Designing a minibinder against a YecA family protein

The target is a YecA family protein from Alphaproteobacteria, or possibly one domain of it. Its site is largely helical, with hydrophobic side chains bordered by charged ones. The binder has 82 residues and meets the site mainly through its second and fourth helices and its C-terminal tail.

Target sequence: MDPGDERLDHLADLLHALAVENEPMTVSELDGFVTGILACPEMIPPSDWLSHVWGVSGNAGFADLGTAEETIGAVMAHYNDVAARITASLWVEPIYEVDINSDETLWEPWVDGFTRAMALRPDAWNALLDRADDETRSAMIFIMALQDIYTGDSKFTEEEVDQIDLEAPDLIPNCVATILHQSRPELSRPVPANLPDQPFKAGPKPGRNDACPCGSGRKYKQCCGRN

Starting binder: MKIDYLNLSEEEFEKLYEEFKKVFPGPLSKKEFKILLFMFFIIRQYLGKQFEDEVEEIDNNPDLSNIEKIKKYFELMRKLRR

This is the structural model for those sequences.
């Protein structure tokens, strides 16, 4: 088993062990949440976001210090993994839940996590929205529109929602990459020593059918993205 | 006459794509434009939450071409407030 698979399985087990009545984040919600934190134009320290992972009260109710250290450590390891991917390529591979009966990819928990992260720094996100080019503004509004669909505040027909469910999982990473180019511009600029005098473009954009981050050689959706 | 972003004929798509590139210059492939049209389909309804009358007026205006409607939606997006 690839170490990445073991880490995600372990994280899922630790999150599942938290007090259900607090409604702690699932792995998918957490992945969206830390991605939103890292995409924010303003740095957000762990002291401002960690408690949100544990749920509505922000009180994890850890049984002992060892369990607390292990759970916090696993969450921080995932945060650092997403940070490393963003730094390397301005790209994310969202971890989606999958409906076990239909094999349908469930984008909604991920988007809910992302928008909860946006809510931590509304002024920073509003400032980005105001200064954004049209492409970035569209990507931000698209994410917010998806959240409205999830919460039931949209007027789409059932057939239109079905089309959105098919397309949104692949579009989300493109929107995030677009946002990152403008929210984290320091990551897209190469060190300019002896580099050619050409405009910098975004790096390659792997699709969800690309190799799983676990390194197994299988598609993410059919490997680490199940359950 | 609304733009049916999801059901454009190949001819309608090509015409709209060429018009879009004239108005919004930049390196945009047909695949990326198709994605943009799908995103606009979703975004348009979201805009209607704050700009219901304006969106309806744009959608139902027989004097606006499809590209002119897209331009007006971009203008509304720039006015969006949280």
């Amino acid at each position: 088993m690839d170490p990445g698979d073991e880490r995600l399985d372990h994280l899922a087990d630790l999150l599942h062990a938290l007090a259900v009545e607090n409604e702690p984040m699932t792995v998918s919600e957490l992945d969206g949440f830390v991605t939103g934190i890292l995409a924010c134009p303003e740095m957000i320290p762990p002291s401002d976001w960690l408690s949100h992972v544990w749920g509505v009260s922000g009180n994890a109710g850890f049984a002992d210090l060892g369990t607390a250290e292990e759970t916090i450590g696993a969450v921080m390891a995932h945060y650092n993994d997403v940070a490393a991917r963003i730094t390397a390529s301005l790209w994310v591979e969202p971890i989606y839940e999958v409906d076990i009966n239909s094999d349908e990819t469930l984008w909604e928990p991920w988007v809910d996590g992302f928008t909860r992260a946006m809510a931590l720094r509304p002024d920073a996100w509003n400032a980005l929205l105001d200064r954004a080019d049209d492409e970035t503004r569209s990507a931000m509004i698209f994410i917010m529109a998806l959240q409205d669909i999830y919460t039931g505040d949209s007027k789409f027909t059932e057939e239109e929602v079905d089309q959105i469910d098919l397309e949104a999982p692949d579009l989300i990473p493109n929107c995030v990459a677009t946002i990152l180019h403008q929210s984290r511009p320091e990551l897209s600029r190469p060190v300019p020593a002896n580099l050619p005098d050409q405009p910098f473009k975004a790096g390659p954009k792997p699709g969800r059918n690309d190799a799983c981050p676990c390194g197994s050689g299988r598609k993410y959706k059919q490997c680490c993205g199940r359950n | 006459m609304k733009i049916d972003y999801l059901n454009l004929s190949e001819e309608e798509f090509e015409k709209l794509y060429e018009e879009f590139k004239k108005v919004f210059p930049g390196p945009l492939s047909k695949k990326e434009f198709k994605i943009l049209l799908f995103m606009f389909f979703i975004i348009r309804q979201y805009l209607g939450k704050q700009f219901e009358d304006e969106v309806e007026e744009i959608d139902n205006n027989p004097d606006l071409s499809n590209i002119e409607k897209i331009k007006k939606y971009f203008e509304l997006m720039r006015k969006l407030r949280r």

All structures here are computed, and every effect on binding is a prediction drawn from them rather than a measurement. Each variant is made from and compared with the reference, the best design so far. Edits are always in the binder.

1. Q: What happens with Y46V and M77W? Y46 in helix 2 lies against target I141, M144, A145 and D148, and M77 in helix 4 against target R137, S138 and I141. A: Predicted affinity decreases sharply, and no reliable binding mode emerges. Valine may leave a gap, or tryptophan may crowd the target helix, but the effects cannot be separated.

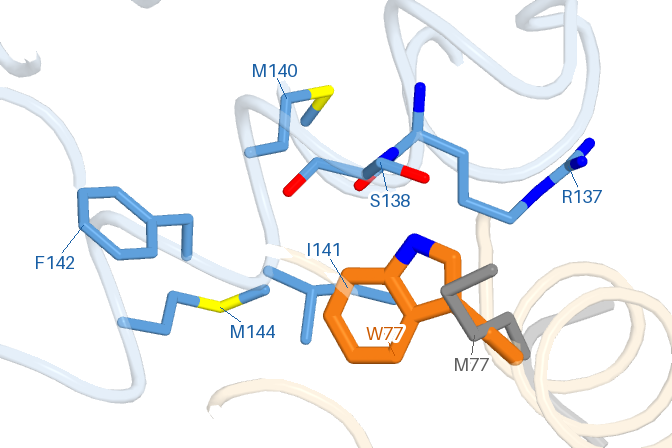
M77W, overlaid on the reference pose near target R137, S138 and I141, with the old side chain gray, the new one orange and target residues blue. Throughout, dashed lines are the polar contacts of just the one model drawn; the description keeps to bonds found in a majority of the models.

2. Q: How do Q45F and M77E fare? Q45 in helix 2 touches target K155 and F156 and hydrogen-bonds to their backbone, while M77 rests on target R137, S138 and I141. A: By the model, this variant is far less likely to bind, and its placement is uncertain. Phenylalanine cannot make those hydrogen bonds, and glutamate puts charge on a partly hydrophobic patch; either could matter.

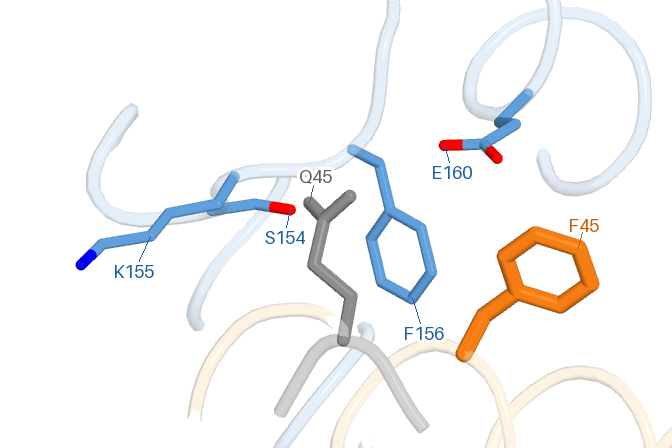
Q45F beside target K155 and F156.

3. Q: What about F74Y with R82K? F74 in helix 4 contacts target D134, and the terminal R82 contacts target M144. A: The pair is predicted to destabilize the complex greatly, leaving no dependable pose. Both edits are chemically conservative, and the old contacts do not explain so large an effect.

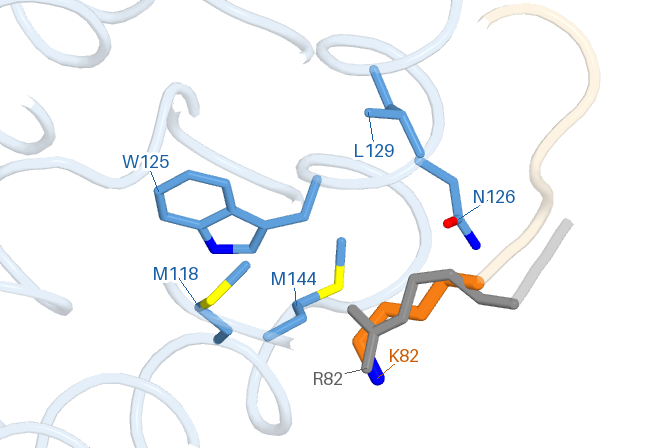
R82K near target M118, W125 and M144.

4. Q: What follows from F74V and L80F? F74 sits against target D134, and L80 in the tail against target I141. A: Predicted affinity increases, and this variant becomes the reference. V74 only grazes the target, while F80 spans target L129, I141 and M144 and forms a backbone hydrogen bond with R137. Binder M77 and R78 now pack against target D134, although binder Q45 loses target K155. The ring probably fills the hydrophobic patch more fully, but the smaller residue at 74 may also help.

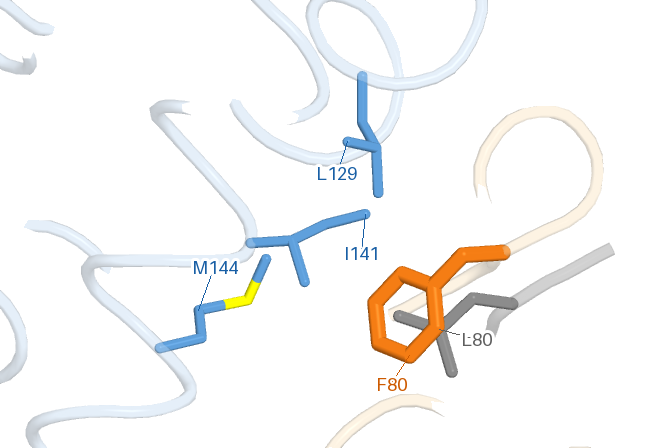
L80F among target L129, I141 and M144.

5. Q: How does the complex respond to P27A and F80W? P27, in a loop, touches target L195, and F80 covers target L129, I141 and M144. A: Predicted affinity falls steeply, with no trustworthy pose. Tryptophan may be too large for the patch, or losing proline may loosen the loop.

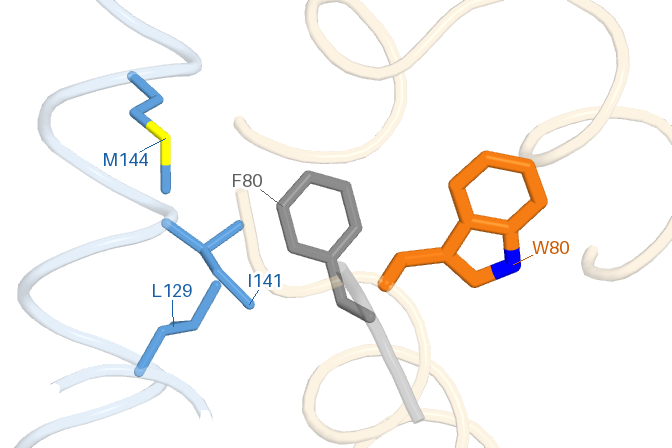
F80W, overlaid on the reference pose near target L129, I141 and M144.

6. Q: What do F24S and L47K do? Loop residue F24 only brushes target D197, Q198 and P199, and L47 in helix 2 only brushes target I141. A: The variant is much less likely to bind, by the model, and has no convincing placement. Such faint contacts do not explain this; one or both hydrophobic residues may support the binder's own fold.

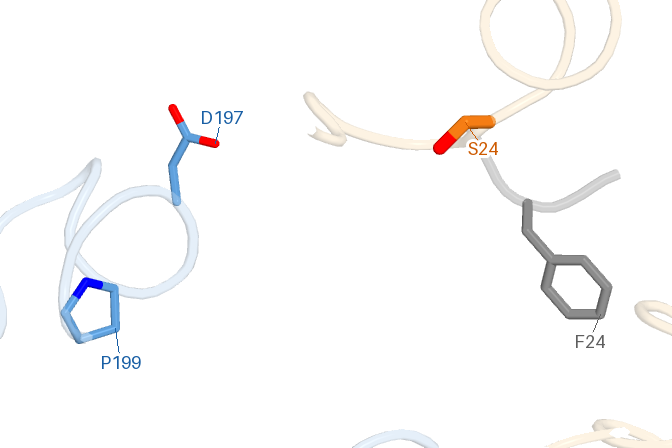
F24S near target D197 and P199.

7. Q: What comes of F24Y with F38S? F24 lies at the fringe near target P199, while F38 in helix 2 rests on target Q163, I164, E167 and L171. A: These edits are predicted to destabilize the complex severely, and the pose is unresolved. Serine cannot cover the surface that the ring did, which is the likelier cause, though the edit at 24 may contribute.

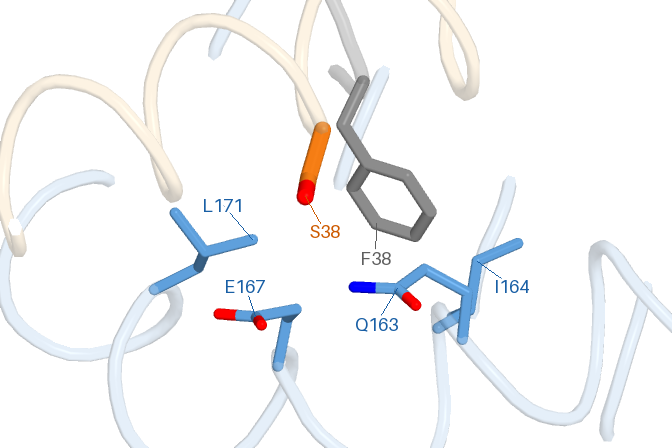
F38S facing target Q163, I164, E167 and L171.

8. Q: And L28Y with F38N? Loop residue L28 skims target Q198, and F38 lies along the target helix from Q163 to L171. A: Predicted affinity again decreases greatly, without a reliable pose. Both polar replacements of F38 have now fared badly, suggesting that target I164 and L171 need hydrophobic cover, although each came with another edit.

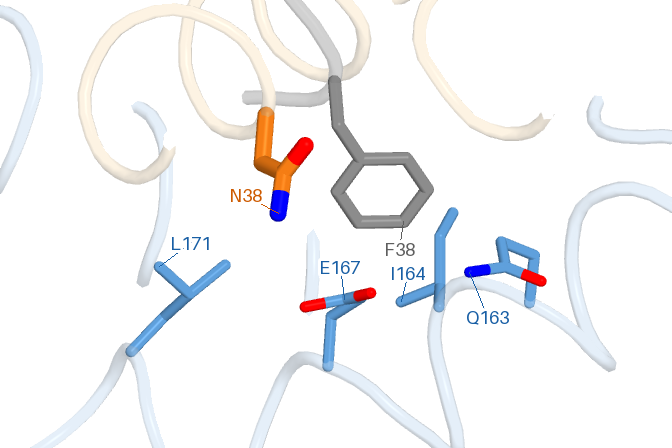
F38N facing target Q163, I164, E167 and L171.

9. Q: What is the effect of L47A and M77E? L47 has marginal contact with target I141, and M77 now rests on target D134, R137 and S138. A: By the model, binding becomes far less likely. E77 forms a salt bridge with target R137 but leaves D134 and S138, and A47 has no lasting contact. The binder shifts, separating its M39 from target F142 and its I42 from target I164. The salt bridge and new contacts elsewhere apparently cannot repay that lost packing.

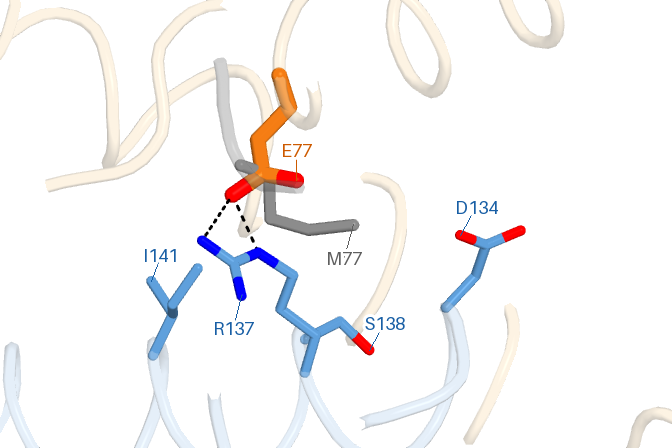
M77E near target D134, R137 and S138.

10. Q: How do F41H and F80K compare with the reference? F41 in helix 2 contacts target F156 and E160, and F80 contacts target L129, I141 and M144. A: Predicted affinity decreases. H41 hydrogen-bonds to target E160 but loses F156, while K80 leaves the hydrophobic patch and just reaches target D130. Binder R82 also loses target M144. Trading nonpolar packing for polar contacts probably costs more than it returns.

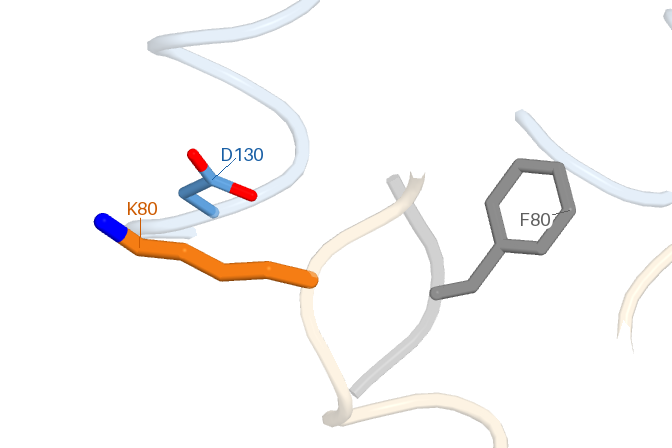
F80K near target D130, with the old binder overlaid on the new pose.

11. Q: What results from Q45D and R81K? Q45 touches target F156, and R81 in the tail forms a salt bridge with target D130. A: The edits are predicted to stabilize the complex, and this variant becomes the reference. D45 keeps F156, whereas K81 gives up the salt bridge and binder F80 loses target M144. The contacts do not explain the gain. Aspartate might suit the nearby target K155, but no salt bridge appears.

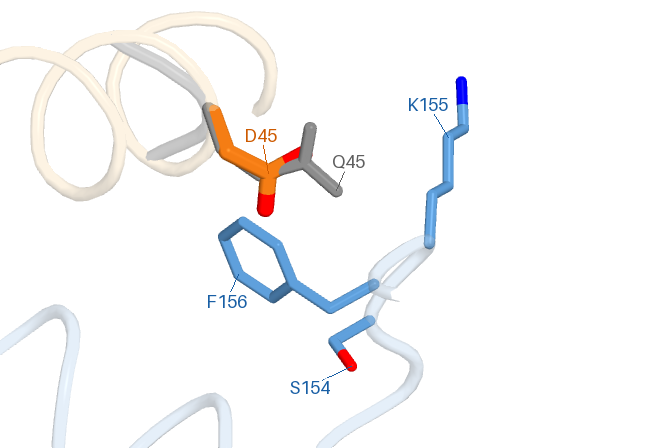
Q45D beside target S154, K155 and F156.

12. Q: What happens with L6R and F24H? L6, in a loop, lightly touches target E160 and Q163, while F24 now has no persistent target contact. A: This variant is less likely to bind, by the model. R6 packs against both target residues and forms a salt bridge with E160, and H24 stays off the target. However, binder D4 now sits close to the like-charged E160, and binder R78 loses its backbone hydrogen bond with target R137. These changes, or a disturbed fold around 24, may outweigh the bridge.

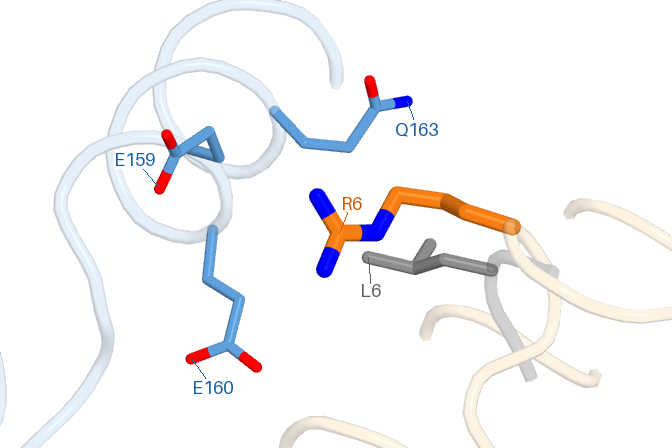
L6R near target E159, E160 and Q163.

13. Q: Where do Y46V and F80I lead? Y46 covers target I141, M144, A145 and D148, while F80 touches target L129 and I141 and has a backbone hydrogen bond with R137. A: Predicted affinity drops by a wide margin. V46 keeps only I141 and A145. I80 retains its packing partners, but both it and binder M77 lose their backbone bonds with target R137. Both variants carrying Y46V fare poorly, suggesting that valine is too short there, though neither isolates it.

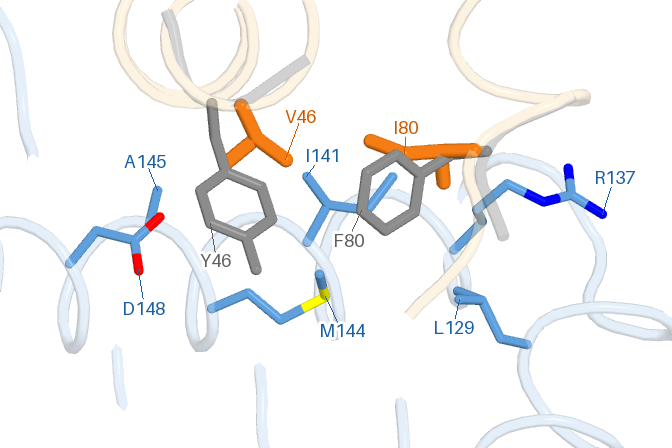
Y46V and F80I near target L129, R137, I141, M144, A145 and D148.

14. Q: What about I35S and M39I, both in helix 2? I35 grazes target L171, and M39 rests on target F142. A: Predicted affinity is essentially unchanged, so the reference stays. S35 still grazes L171, and I39 keeps F142. Position 35 seems peripheral, while 39 appears to accept another hydrophobic side chain of similar size.

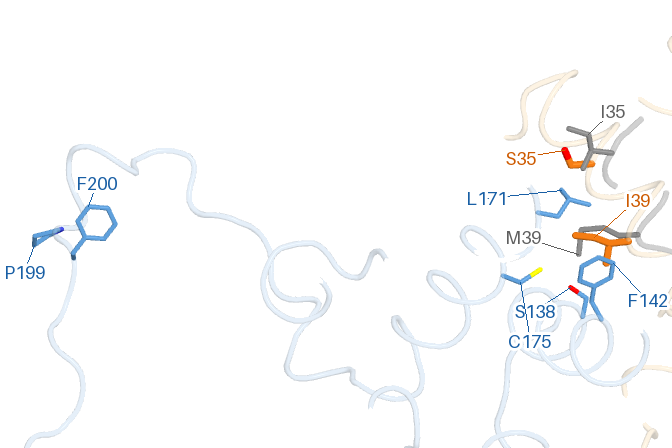
M39I and I35S near target S138, F142, L171 and C175.

15. Q: How do I42Y and Y46F fare? I42 in helix 2 sits among target F142, F156 and I164, and Y46 lies on target I141, M144, A145 and D148. A: By the model, the variant is about as likely to bind as the reference, which is kept. Y42 adds target I149 and a hydrogen bond to the backbone of E160, and F46 keeps the partners tyrosine had. The ring at 46 probably matters more than its hydroxyl, though opposing effects could cancel.

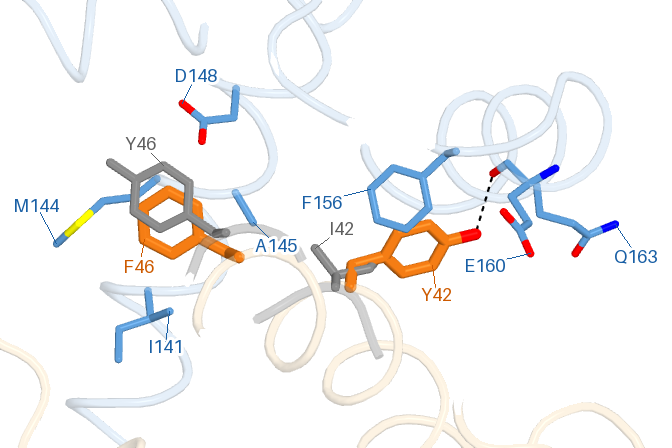
I42Y and Y46F near target I141, M144, A145, D148, F156 and E160.

16. Q: What do L36I and F41Y do? L36 in helix 2 has no regular target contact, and F41 lies against target F156 and E160. A: The predicted stability of the complex stays about level, and the reference is retained. I36 remains off the target. Y41 keeps both partners and hydrogen-bonds to E160, a bond that may merely repay the cost of shedding water.

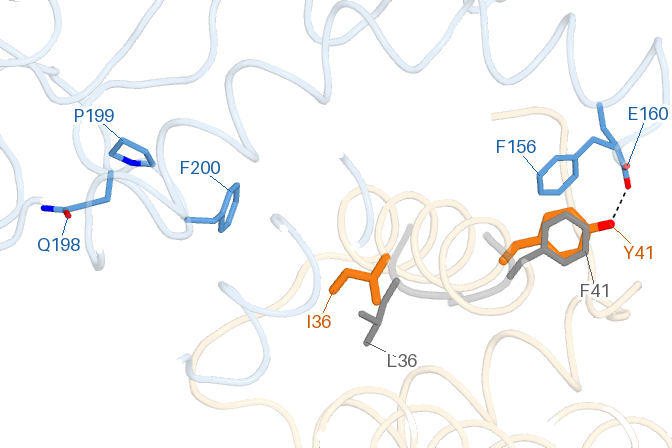
F41Y and L36I, with target F156, E160 and P199.

The best design is variant 11, carrying Q45D, F74V, L80F and R81K. Its modelled interface is confident, and it is predicted to bind far better than the start.

Final binder: MKIDYLNLSEEEFEKLYEEFKKVFPGPLSKKEFKILLFMFFIIRDYLGKQFEDEVEEIDNNPDLSNIEKIKKYVELMRKFKR

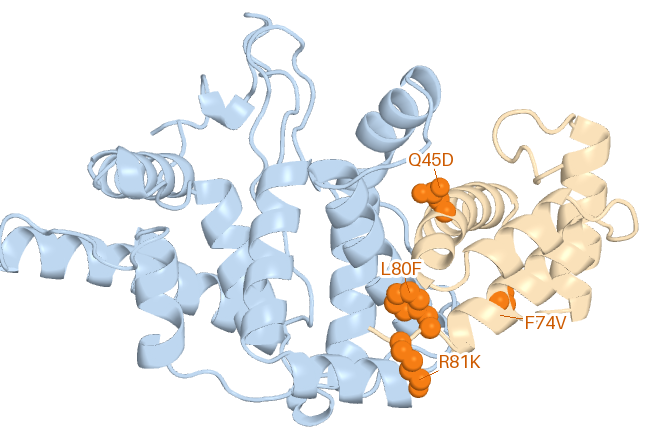
The final complex, with the target pale blue, the binder pale orange and side chains that differ from the start as orange spheres.

What does this target want from a binder? Edits came in pairs, so preferences at single positions are inferences. The predictions favor a hydrophobic face on helix 2: F38 over target I164 and L171, methionine or isoleucine at 39 against target F142, and I42 and I43 around that same ring. They favor phenylalanine or tyrosine at 41, against target F156, and at 46, across target I141, M144 and A145. At the edge, binder D45 touches target F156, and binder K49 pairs with target D148.

In helix 4 and the tail, they favor M77 beside target S138, R78 paired with target D134, and F80 on target L129 and I141, with all of these binder residues making backbone hydrogen bonds to target R137. Valine suits position 74 alongside F80.

The predictions disfavor small polar residues at 38, valine at 46, glutamate or tryptophan at 77, and tryptophan, lysine or isoleucine at 80. They also suggest caution with binder F24 and L47, despite their scant target contact. Avoid giving up hydrophobic packing for a new salt bridge or hydrogen bond.